Q: What chemical problem does this site on the Synechococcus endoribonuclease YbeY pose for a 69-residue helical minibinder?

The target is MNPLAAIELDLAYLGPDPLGEDRWVELLSSWLAQLQAELPSPLKADAYSLGLQFCDDAAIAELNGQWRQQPKPTDVLSFAAQEDAPEPLEGLPIELGDIVISIPTAERQAPEHGHSLQQELLFLASHGLLHLLGWDHPDEASLAAMLSRQDALVQGAAAH

The starting binder is MSEREKIEKMIEIEEKFVEDSLNALEEAEELLKGAGSKREKRNILKTAARSLKPNFMGFIKRIKEVLSQ

The predicted pose of the binder on its target:
Amino acid sequence: MNPLAAIELDLAYLGPDPLGEDRWVELLSSWLAQLQAELPSPLKADAYSLGLQFCDDAAIAELNGQWRQQPKPTDVLSFAAQEDAPEPLEGLPIELGDIVISIPTAERQAPEHGHSLQQELLFLASHGLLHLLGWDHPDEASLAAMLSRQDALVQGAAAH
Amino acid sequence: MSEREKIEKMIEIEEKFVEDSLNALEEAEELLKGAGSKREKRNILKTAARSLKPNFMGFIKRIKEVLSQ
């Protein structure tokens, strides 16, 4: 079995959160490496740029209103950058977009899912990442496939 | 929608975009006051800069919707 390919990740991290920036760099880099072979050619790269921000319910609602014109609380907000990118920028990582997570909402949802807060954050971040990479769940089959893929990513992280 | 109504709506959309952008910069300024490390400061600045793109894309989308009336 080949080792995972090295992935350079330029992460814009705004915390705090229980895992911390260094752990998120490790997790997101590993997830991108595991997903790379499945990505369409425009998204296959050795370097990526991504934002990860943790905040409260009021802040995420404000961002949702600014970014999606839907000023309401949500558990996770993602803004994919690839939709409008005509060509990869020379000398720059591929820009994936941003993931924003509400810590208070994750705290409330975690027990409903049988998760610790940390497990819930892994679940939300992996879900946001798959959306940034073009996964979608318009029906039950695609939702099940996406959740199965998330589970594989998150179970690898939980072993640590 | 009349031409006057379109112009008035676009002015409101521009004013909101400017306000949102200034608020993001003001929040970054406040966060920088509390930042202790160069790495923390860099992250604050990068996050603020990253918010400009989705704010601008939202503004463009709203303007296009008005112009399509």

A: The site mixes acidic side chains with exposed strands and nonpolar patches, so a binder has to cover greasy surface while satisfying nearby charges and backbone groups. All structures and outcomes here are computed predictions, with no binding measurements behind them.

Q: Each design is compared with the parent sequence, the best so far. What does Arg50Gln + Asn55Tyr do to the binder?

A: Arg50 forms salt bridges with target Glu95 and Asp98 and hydrogen-bonds to Ser49 and the Gly97 backbone, while binder Asn55 hydrogen-bonds to target Trp67. The design ranks worse, with no reliable placement on the target. Losing a positive charge beside two acids may contribute.

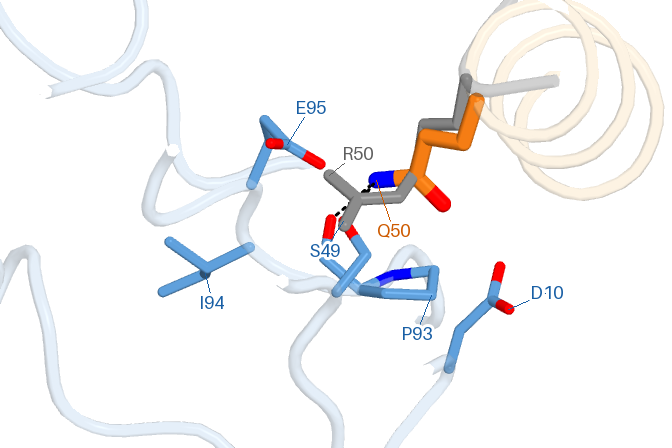
Arg50Gln near target Ser49 and Glu95, with the old binder overlaid on the new pose, the old side chain gray, the new orange and target residues blue. Dashes in these pictures mark polar contacts in a single prediction; the discussion ignores those that don't recur across predictions.

Q: What about Asp20Asn + Thr47Tyr?

A: Asp20 rests against target Gln66, and Thr47 against target Leu14. The pair is expected to reduce affinity. The binding geometry is uncertain, though tyrosine may be too bulky against the strands.

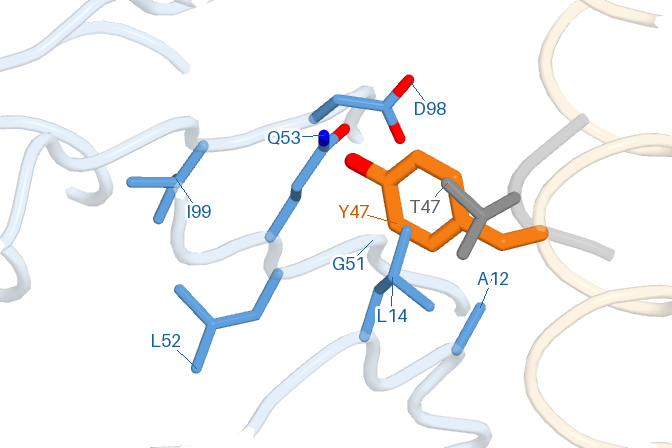
Thr47Tyr near target Ala12, Leu14 and Gln53.

Q: And Lys46Leu + Thr47Tyr?

A: Besides Thr47, this replaces a lysine that pairs with target Asp10 and touches Ala12. It is predicted to destabilize the complex. No dependable pose emerges, and either the tyrosine or the missing charge could be responsible.

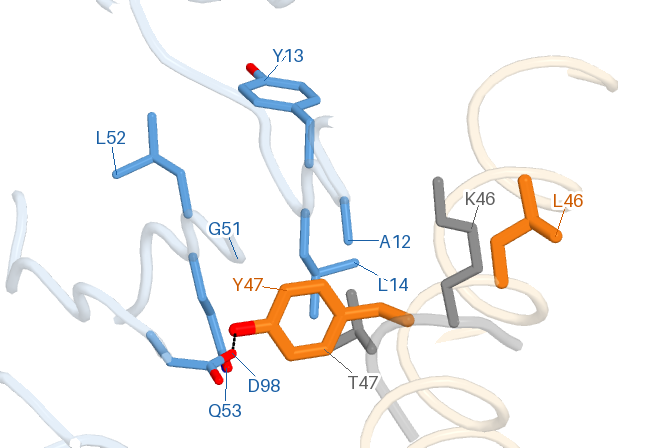
Lys46Leu + Thr47Tyr near target Ala12, Tyr13 and Leu14.

Q: How does Thr47Gln + Gly58Ile fare?

A: Thr47 contacts target Leu14, while Gly58 only grazes target Gln69. This ranks worse, so the starting binder remains the parent sequence. Its placement is unresolved, but a longer polar side chain may be a poor neighbor for Leu14.

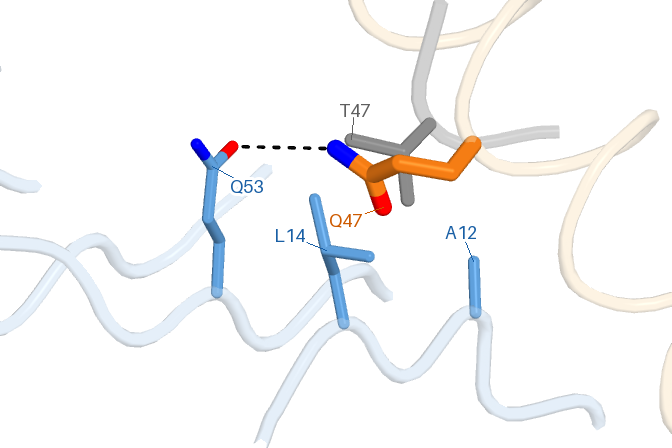
Thr47Gln near target Ala12, Leu14 and Gln53.

Q: What happens with Pro54Ile + Met57Lys?

A: Both old residues lie against target Phe79, and Pro54 also meets target Trp67. The mutations are expected to enhance affinity and are carried forward. Ile54 contacts target Phe79 and Asp98, while Lys57 lies along target Trp67 and forms a salt bridge with Asp84. Binder Thr47 now reaches target Gln53, although Asn55 loses its hydrogen bond. Removing proline may steady the binder's second helix, and the new charge pair may also help.

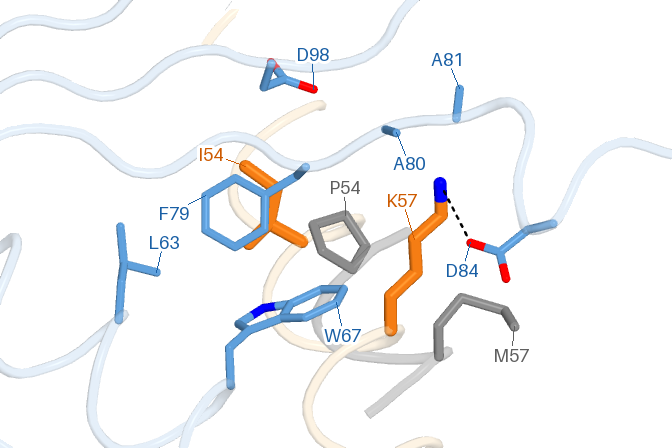
Pro54Ile + Met57Lys near target Trp67, Phe79, Asp84 and Asp98.

Q: Where does Leu45Arg + Glu65Gln land?

A: Leu45 has no lasting target contact, and Glu65 just brushes target Gln69. The design ranks about the same and is not kept. Gln65 hydrogen-bonds to Gln69, but binder Leu31 leaves target Leu14, so small effects may cancel.

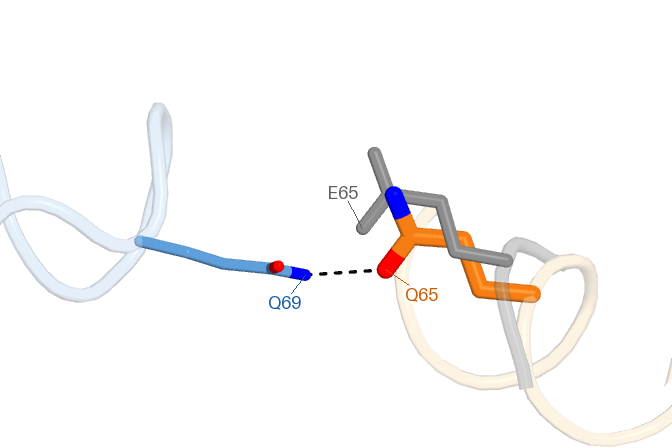
Glu65Gln beside target Gln69.

Q: What of Asn43Gln + Asn55Ser?

A: Asn43 hydrogen-bonds to target Glu21 and the Tyr13 backbone, whereas Asn55 now only skims target Leu63 and Gln66. The pair is predicted to destabilize the complex greatly, leaving no trustworthy pose. Glutamine keeps the amide but adds a carbon, which may put it out of register with those partners, although Ser55 could contribute too.

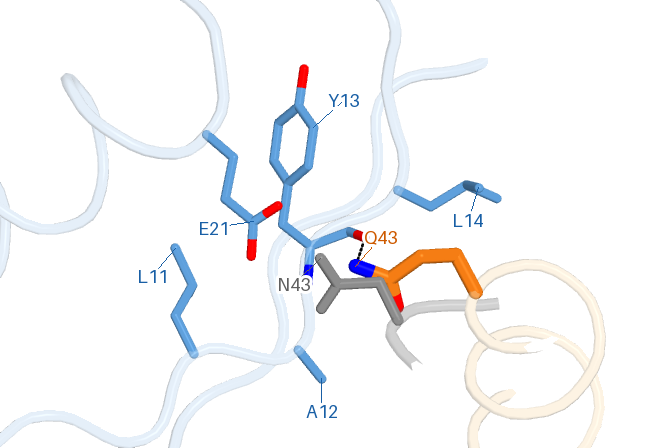
Asn43Gln near target Tyr13 and Glu21.

Q: And Arg39Asn + Glu65Gln?

A: Arg39 forms salt bridges with target Glu21 and Asp22, and Glu65 scarcely meets target Gln69. Expected affinity hardly changes, and the parent sequence stays. Asn39 hydrogen-bonds to Glu21, and binder Lys57 to the backbone of target Ala81. These may compensate, or the salt bridges may be worth little.

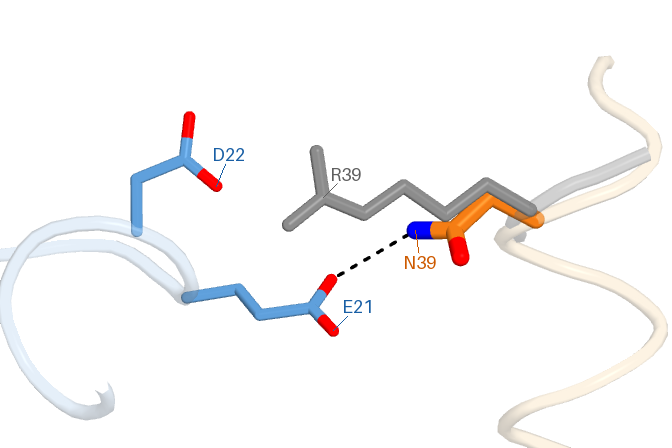
Arg39Asn beside target Glu21 and Asp22.

Q: What does Lys57Met + Arg62Lys do?

A: Lys57 contacts target Trp67 and Asp84, and Arg62 leans on target Gln69. The ranking is about level, so neither mutation is adopted. Met57 still covers Trp67 but lacks the salt bridge, while binder Lys53 pairs with target Glu95 and Asp98, perhaps making up the difference.

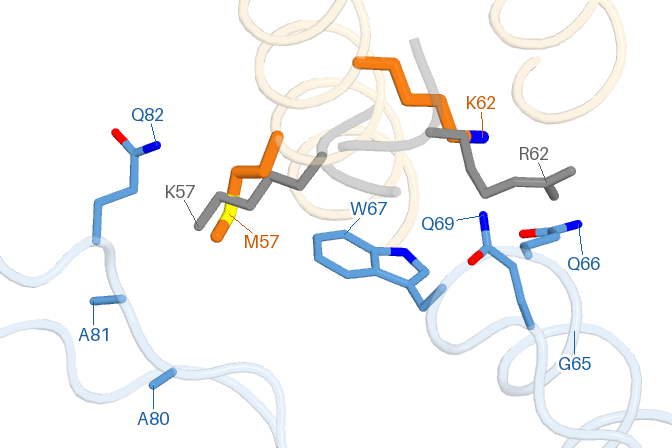
Lys57Met + Arg62Lys near target Gln66, Trp67 and Gln69.

Q: How about Asn43Met + Ile44Leu?

A: Asn43 bonds to target Tyr13 and Glu21, while Ile44 lightly touches target Leu14. Affinity is expected to fall, and the binder cannot be placed with confidence. Methionine cannot reproduce the amide's hydrogen bonds. Both replacements of Asn43 thus suggest a need for a short polar group, though neither is made alone.

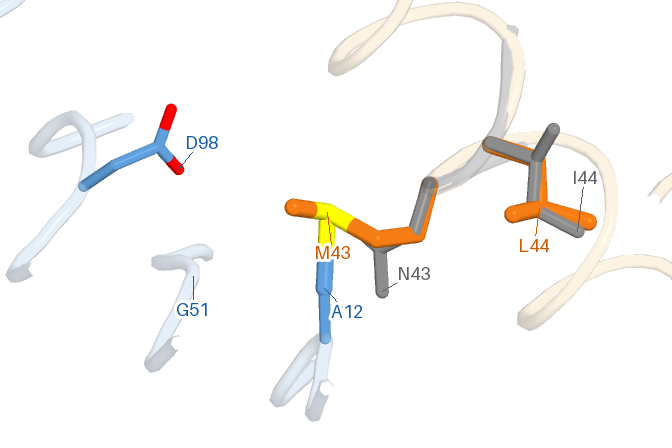
Asn43Met + Ile44Leu near target Ala12, Gly51 and Asp98, with the old binder overlaid on the new pose.

Q: What comes of Arg42Tyr + Thr47Ile?

A: Arg42 grazes target Asp10, and Thr47 sits against target Leu14 and Gln53. This design is predicted to stabilize the complex and becomes the parent sequence. Ile47 spans target Ala12, Tyr13, Leu14 and Gln53, and binder Lys46 gains a hydrogen bond to the backbone of target Leu11. Isoleucine keeps threonine's branched shape while being nonpolar, so it plausibly fits where tyrosine and glutamine do not. Tyr42 makes no steady contact, but an indirect contribution remains possible.

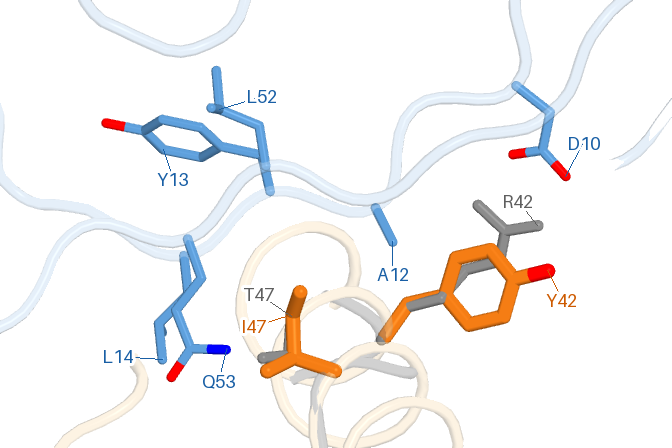
Arg42Tyr + Thr47Ile near target Asp10, Ala12, Tyr13, Leu14 and Gln53.

Q: And Ile47Trp + Gly58Ile?

A: Ile47 covers that strand patch, and Gly58 is at the edge of target Trp67. The design ranks worse. Ile58 reaches target Gln66, Trp67 and Phe79, but Trp47 misses target Tyr13, and binder Asn43 loses its bond to that residue's backbone. A large ring at position 47 may push the helix off the strand, consistent with the tyrosine designs.

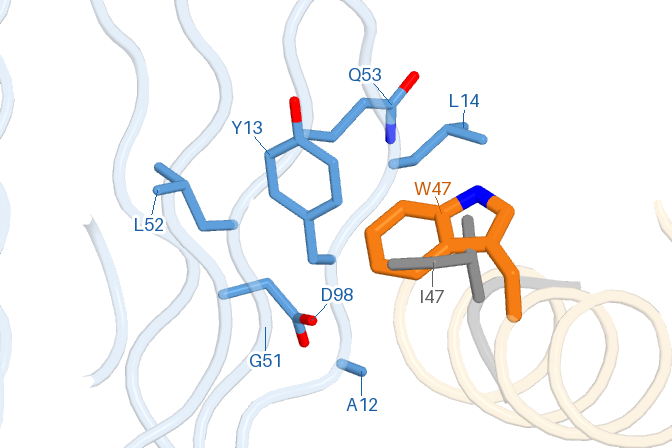
Ile47Trp near target Ala12, Tyr13, Leu14 and Gln53.

Q: What about Arg50Tyr + Ile54Val?

A: Arg50 engages target Glu95, Asp98 and the Gly97 backbone, while Ile54 nestles against target Trp67, Phe79 and Asp98. The pair is expected to reduce affinity sharply, and no credible arrangement emerges. Tyrosine, like glutamine, lacks the charge these acids probably favor, and valine offers less surface to the aromatic rings.

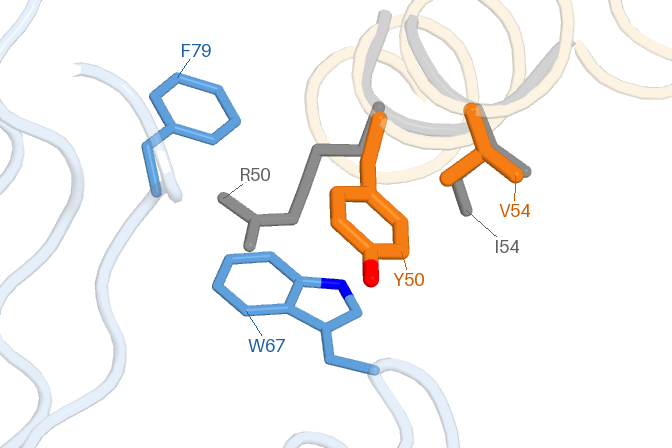
Arg50Tyr + Ile54Val near target Trp67 and Phe79, with the old binder overlaid on the new pose.

Q: How does Asn23Lys + Gly58Ile compare?

A: Asn23 has no regular target partner, and Gly58 hardly reaches target Trp67. Predicted stability is essentially unchanged, and the parent sequence stands. Lys23 finds no partner either, while Ile58 again meets target Gln66, Trp67 and Phe79. The backbone bond made by binder Asn43 disappears here too, so that loss does not require Trp47. Ile58 may trade contacts at one end of the interface for contacts at the other.

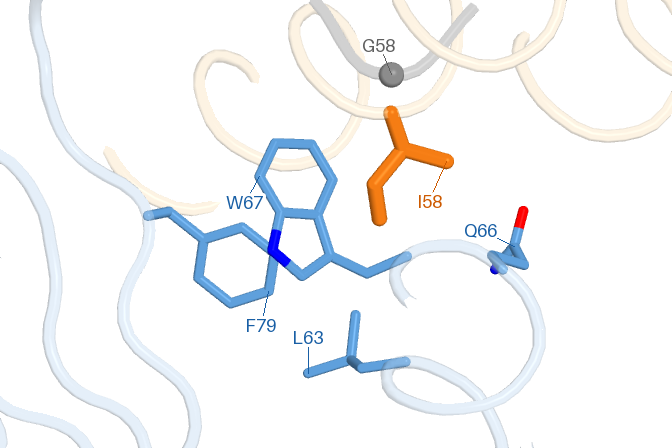
Gly58Ile near target Leu63, Gln66, Trp67 and Phe79.

Q: What happens with Phe56Tyr + Arg62Gln?

A: Phe56 makes no consistent target contact, and Arg62 now only brushes target Gln66 and Gln69. The design ranks better, and both mutations are kept. Tyr56 stays off the interface, Gln62 grazes Gln66, and binder Arg50 gains a contact with target Ala12. These contacts do not clearly explain the gain.

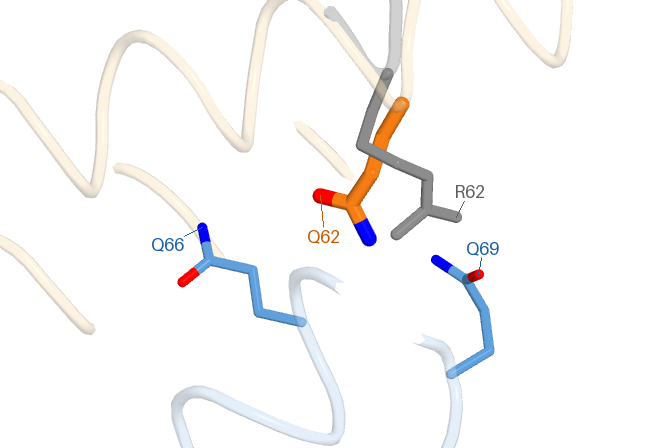
Arg62Gln near target Gln66 and Gln69.

Q: Which design is best overall?

A: That one, carrying Arg42Tyr + Thr47Ile + Pro54Ile + Phe56Tyr + Met57Lys + Arg62Gln. It ranks far better than the start, with moderate confidence in its predicted interface.

Its sequence is MSEREKIEKMIEIEEKFVEDSLNALEEAEELLKGAGSKREKYNILKIAARSLKINYKGFIKQIKEVLSQ

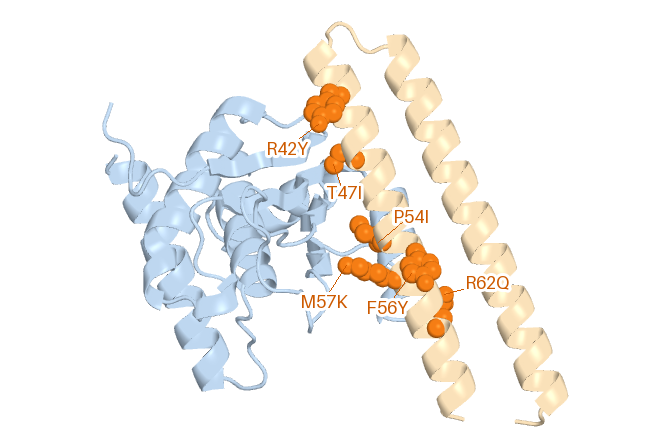
The final complex, with the target pale blue, the binder pale orange and side chains that differ from the start as orange spheres.

Q: What does this target want from a binder?

A: The predictions favor an interface carried mainly by the binder's second helix, though paired mutations leave each position's role an inference. For the polar groups, they favor a short amide at 43 for target Glu21 and the Tyr13 backbone, lysine at 46 for target Asp10, and arginine at 50 for target Glu95 and Asp98. For the nonpolar patches, they favor branched isoleucine at 47 against target Ala12 through Leu14, another at 54 against target Trp67 and Phe79, and a long side chain at 57 along Trp67.

Binder positions 39 and 65 appear more forgiving, and extra contacts from 58 bring no evident benefit. The predictions argue against lengthening Asn43, removing the charge at 50, or placing an aromatic ring or glutamine at 47.